Mutating a nanobody against a bacterial phospholipase A2

A lysine stands out on this face of the target, a prokaryotic phospholipase A2: its long, charged side chain projects from a helix rich in small alanines. The binder is a nanobody modelled with its CDR3 lying across that helix. All structures here are predicted, and each effect comes from a computed assessment of the interface, with nothing measured.

Target sequence: MKMLTLIGATLISMGAVASDKGLADFTTDGCSMFPDGTPEQPTLWQNCCVLHDIAYWQGGSFQQRLQADKALAACVTALGKLDLAKVMFAGVRVGGSPYLPTSYRWGYGWAFPRGYKVVSDIERTQINAKLKHVSHIKILDVTEAVQ

Starting nanobody: QVQLVESGGGLVQAGGSLRLSCAASGRIDSRYAMGWFRQAQGKEREFVATIRWSDGSTYYTNSVKGRFTISRDDATNTVYLQMNSLKPEDTAIYYCAAIPLYGLYDSDDLDDLFYWGQGTQVTVSS

Numbering runs sequentially along each chain and follows no antibody scheme, which makes the lysine target Lys70. Each mutant is compared with the parent sequence, meaning the best design up to that point.

With G103V in CDR3, binding is expected to fall sharply. Binder Gly103 only grazes target Gln67, and the valine mutant cannot be placed reliably. A branched residue may restrict the loop as it sits in this parent.

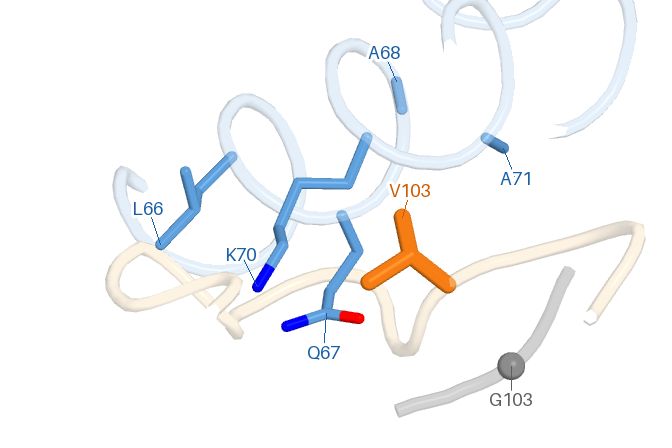
G103V is overlaid on the earlier pose near target Gln67 and Ala68, with the old side chain gray, the new one orange and target residues blue. Each close-up shows one of several predicted models, with close polar atoms joined by dashes; a bond that most other predictions lack is treated as absent in the text.

The modelled interface after L101I, also in CDR3, is plausibly far less stable. Binder Leu101 rests on target Ala74, whereas isoleucine yields no dependable complex. The two are equally large, so branching next to the backbone may be the problem.

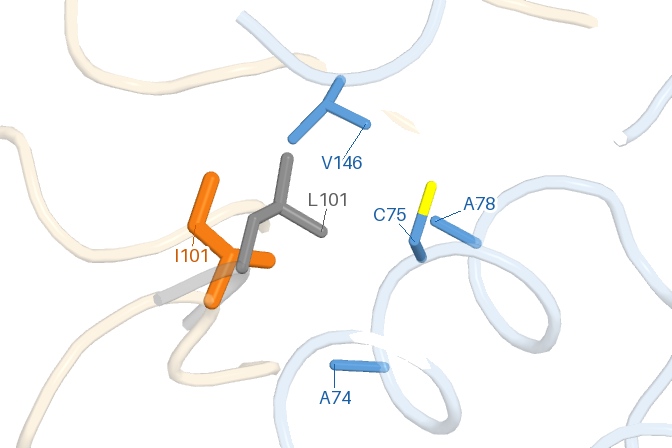
L101I is shown beside target Ala74, Cys75 and Ala78.

The CDR3 mutant G103Q+L110D is predicted to bind much less strongly. Binder Leu110 lies against target Ala73, Lys86 and Phe89, and the mutant has no convincing pose. Charge on that largely nonpolar contact could be costly, but so could losing Gly103.

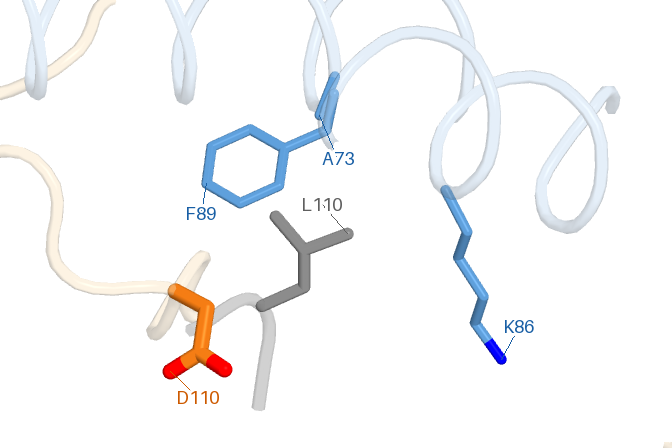
L110D is overlaid on the earlier pose by target Ala73, Lys86 and Phe89.

With I99F in CDR3, binding is expected to stay about level, so Ile99 remains. The ring keeps target Ala74 and Ala78 and adds Thr77, while binder Phe37 gains packing. Losses elsewhere, including binder Tyr105's backbone hydrogen bond to target Gln67, may cancel this.

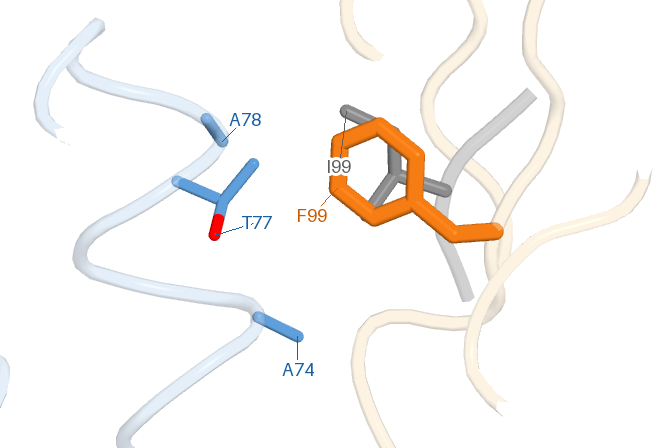
I99F is shown with target Ala74, Thr77 and Ala78.

T50W in CDR2 plausibly leaves the modelled interface far less stable. Binder Thr50 touches target Ala78 and hydrogen bonds to its backbone. Tryptophan gives no trustworthy pose, presumably because it removes the hydroxyl and crowds a close contact.

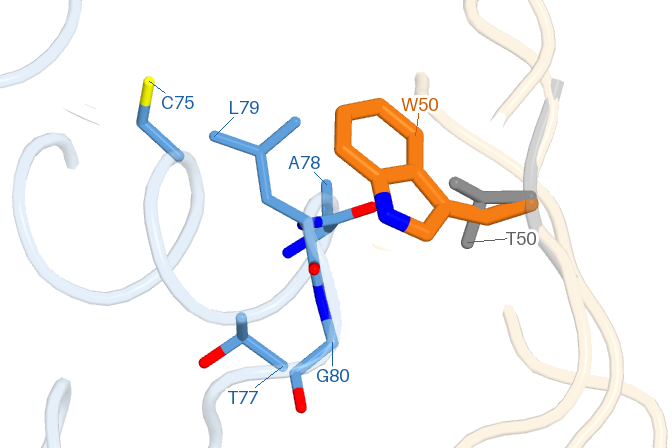
T50W is overlaid on the earlier pose near target Ala78, Leu79 and Gly80.

The CDR3 mutant L113M is predicted to bind more strongly, and it becomes the parent sequence. Leucine touches target Lys70, Ala73 and Ala74, while methionine keeps only Lys70. However, binder Asp108 takes over from Asp112 in a salt bridge to that lysine, and binder Asp111 pairs with target Lys86. The flexible side chain may let its neighbours settle better.

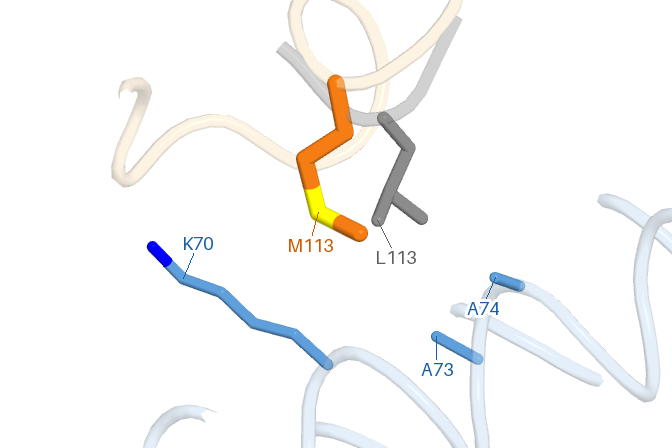
L113M is shown against target Lys70, Ala73 and Ala74.

With Y105E in CDR3, binding is expected to drop steeply. Binder Tyr105 covers target Gln67, Lys70, Ala71 and Ala74, with backbone hydrogen bonds to the first two. Glutamate leaves no reliable pose, suggesting that a charge opposite to the lysine cannot replace the ring's packing.

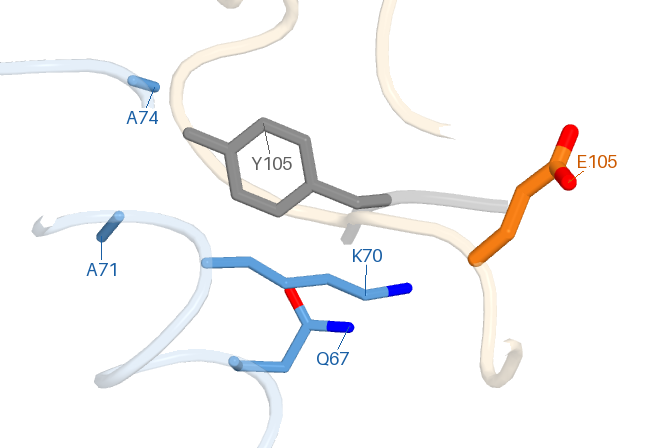
Y105E is shown with target Gln67, Lys70, Ala71 and Ala74.

After L101I+S107V, the computed interface is plausibly much less stable. In the parent's CDR3, Leu101 skims the target helix and the Ser107 backbone bonds to target Lys70. The mutant cannot be placed with confidence. L101I, unfavorable alone earlier, might account for this, leaving the valine's effect unknown.

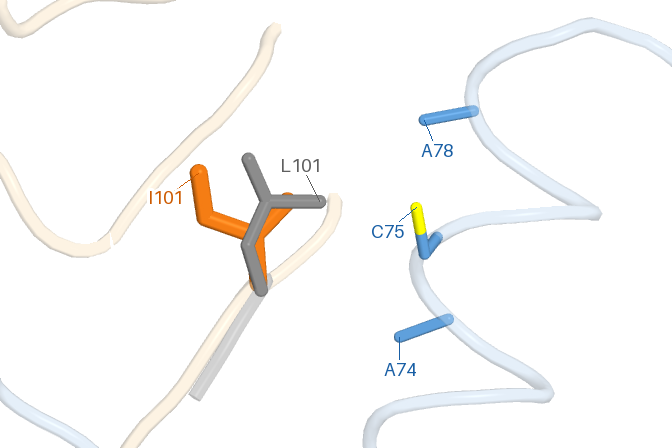
L101I appears near target Ala74, Cys75 and Ala78.

Y105Q+M113E is predicted to bind far more weakly. Both original binder residues lean on target Lys70, and no credible complex emerges without them. Lost nonpolar packing is a reasonable explanation, though the two mutations cannot be separated.

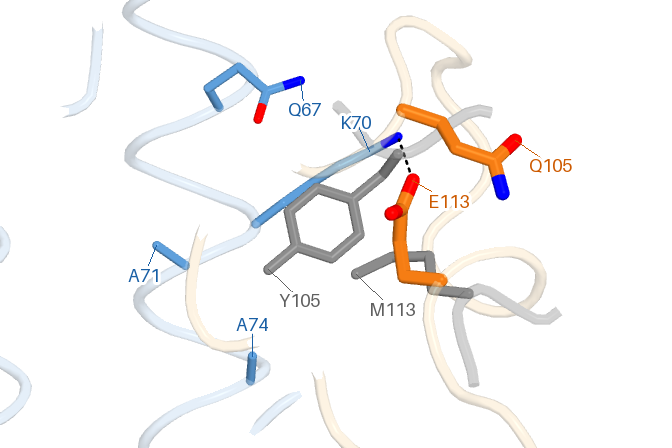
Y105Q+M113E is shown around target Gln67, Lys70 and Ala74.

With Y105M+D108N, a large decrease in binding is expected. The binder gives up its tyrosine ring and Asp108's salt bridge to target Lys70, and its placement becomes uncertain. Either loss could contribute.

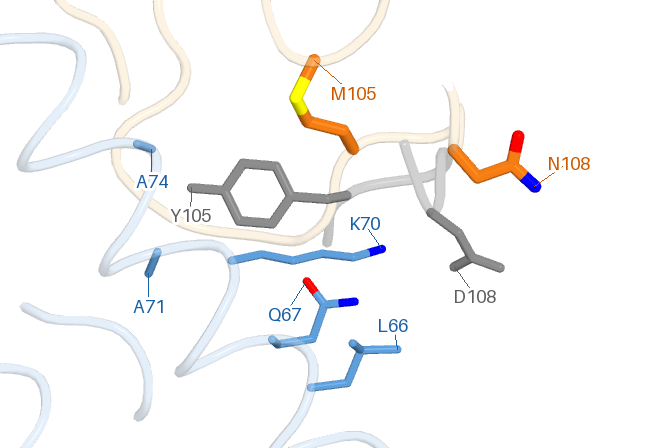
Y105M+D108N is overlaid on the earlier pose by target Gln67, Lys70 and Ala71.

The modelled interface after L104V in CDR3 is plausibly about as stable as before, and Leu104 stays. Leucine contacts target Gln67, while valine contacts Ala145, apparently an even trade.

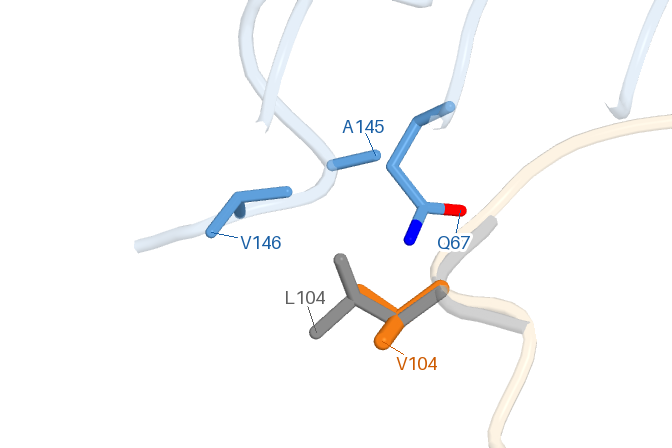
L104V is shown with target Gln67, Ala145 and Val146.

S107N is predicted to bind about as strongly and is not carried forward. The hydrogen bond to target Lys70 uses the binder's backbone, and asparagine preserves it. Binder Asp108 loses its salt bridge, which suggests that this pairing is dispensable.

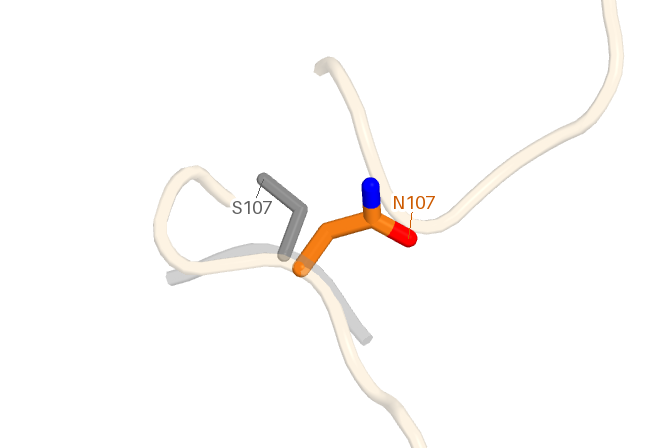
S107N is shown with no target residue near enough to draw.

With S54Q+L101W, binding is expected to weaken greatly. Ser54 in CDR2 has no lasting target contact, while binder Leu101 lightly brushes target Ala71, Ala74, Cys75 and Ala78. The mutant lacks a reliable pose. Tryptophan may be too bulky there, although S54Q is not tested alone.

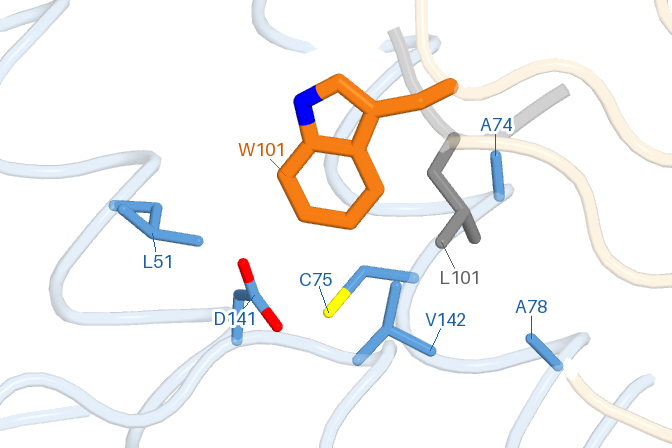
L101W is shown among target Leu51, Ala74, Cys75 and Ala78.

R52F in CDR2 plausibly makes the computed interface more stable, and it joins L113M in the parent sequence. Arginine has no steady partner, whereas phenylalanine lies against target Ala78 and Leu79. The gain likely comes from covering more of this hydrophobic end of the helix.

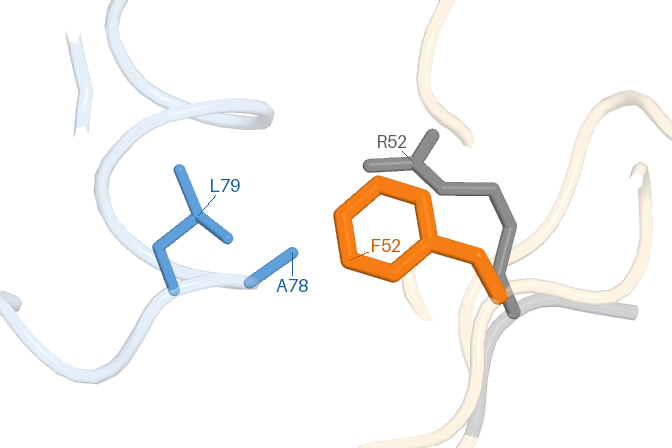
R52F is shown beside target Ala78 and Leu79.

The CDR3 mutant P100K is predicted to bind more strongly and is also kept. Both residues merely graze target Ala74, so direct contact does not explain it. Removing proline may free the loop: binder Ser107, Asp109 and Asp112 gain polar interactions with target Lys70, while binder Tyr105 loses some of its hold on the helix.

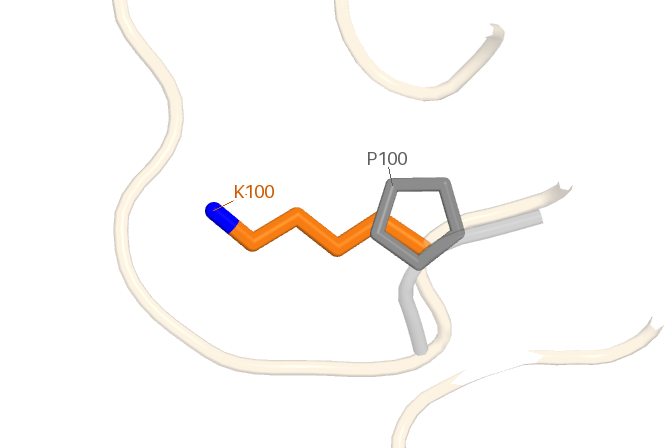
P100K is shown with no target residue within drawing range.

With G103V+Y105F, binding is expected to increase, and both enter the parent sequence. The pose shifts. Where glycine hardly reaches target Gln67, Val103 sits against Gln67 and Ala68. Binder residue 105 leaves target Gln67 and Lys70 for Ala55, Gln64 and Trp106, adding a backbone hydrogen bond to Arg124. Dropping the hydroxyl may suit these less polar surroundings, and the new pose may accommodate a valine that is unfavorable in the starting sequence. Neither mutation can be credited alone.

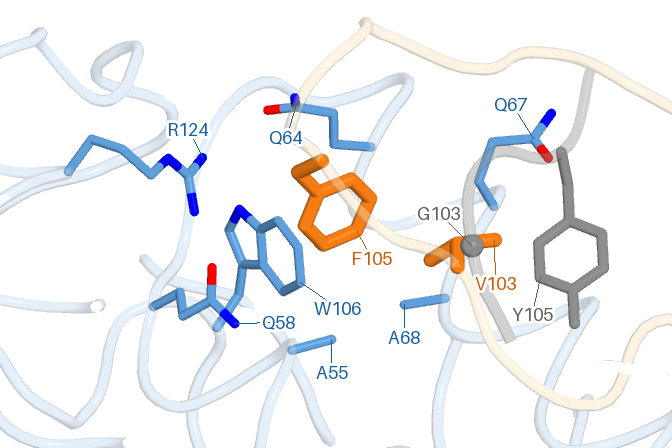
G103V+Y105F is shown near target Ala55, Gln67, Ala68 and Trp106, with the old binder overlaid on the new pose.

After F105T, the modelled interface is plausibly less stable, so Phe105 stays. The pose shifts again, and threonine touches target Lys70 instead of the patch around Trp106. Binder Phe37 and Leu101 also lose packing, suggesting that the ring helps hold the whole arrangement.

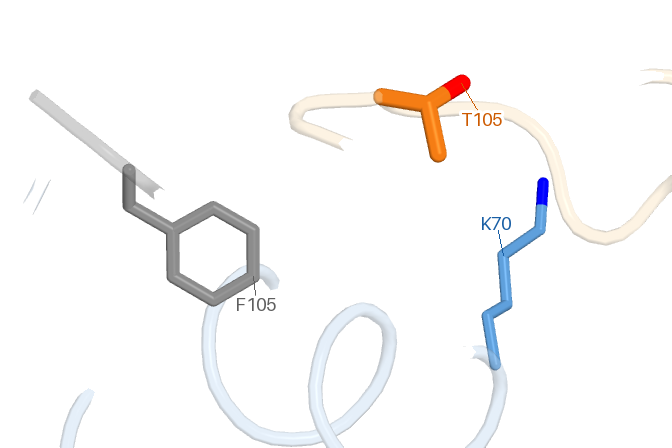
F105T is shown by target Lys70, with the old binder overlaid on the new pose.

The best design overall is R52F+P100K+G103V+Y105F+L113M. It has a confidently modelled interface and is predicted to bind far better than the starting nanobody.

Final sequence: QVQLVESGGGLVQAGGSLRLSCAASGRIDSRYAMGWFRQAQGKEREFVATIFWSDGSTYYTNSVKGRFTISRDDATNTVYLQMNSLKPEDTAIYYCAAIKLYVLFDSDDLDDMFYWGQGTQVTVSS

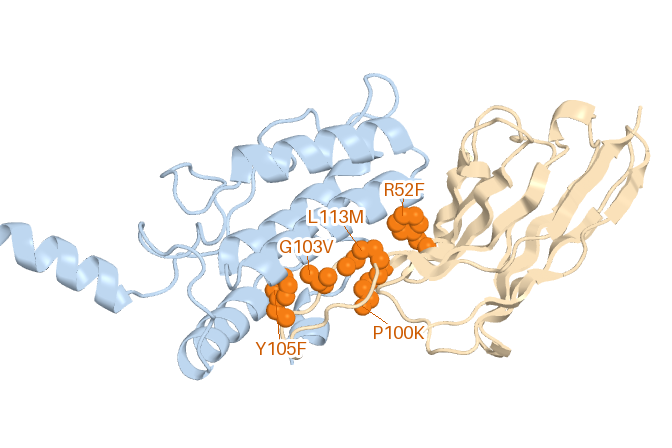
The final complex shows the target in pale blue and the binder in pale orange, with mutated side chains as orange spheres.

For this target, the predictions favor nonpolar coverage of the helix running through Gln67 to Leu79. At one end, binder Phe37, Phe47, Phe52 and Tyr59 cover the region from target Thr77 to Leu82, with a small Thr50 bonding to the backbone of Ala78. Binder Ile99, Leu101, a flexible Met113 and Phe114 cover the middle. At the other end, the predictions favor an aromatic ring at binder position 105, reaching target Trp106, in company with binder Val103. Lysine is preferred to proline at binder position 100, while 99, 104 and 107 each tolerate some change.

The predictions argue against tryptophan at binder position 50, isoleucine and perhaps greater bulk at 101, and nonaromatic residues at 105. Salt bridges to target Lys70 look optional, since the final interface has none. Valine at 103 is favored only in its later context, so judge it together with the rest of the loop.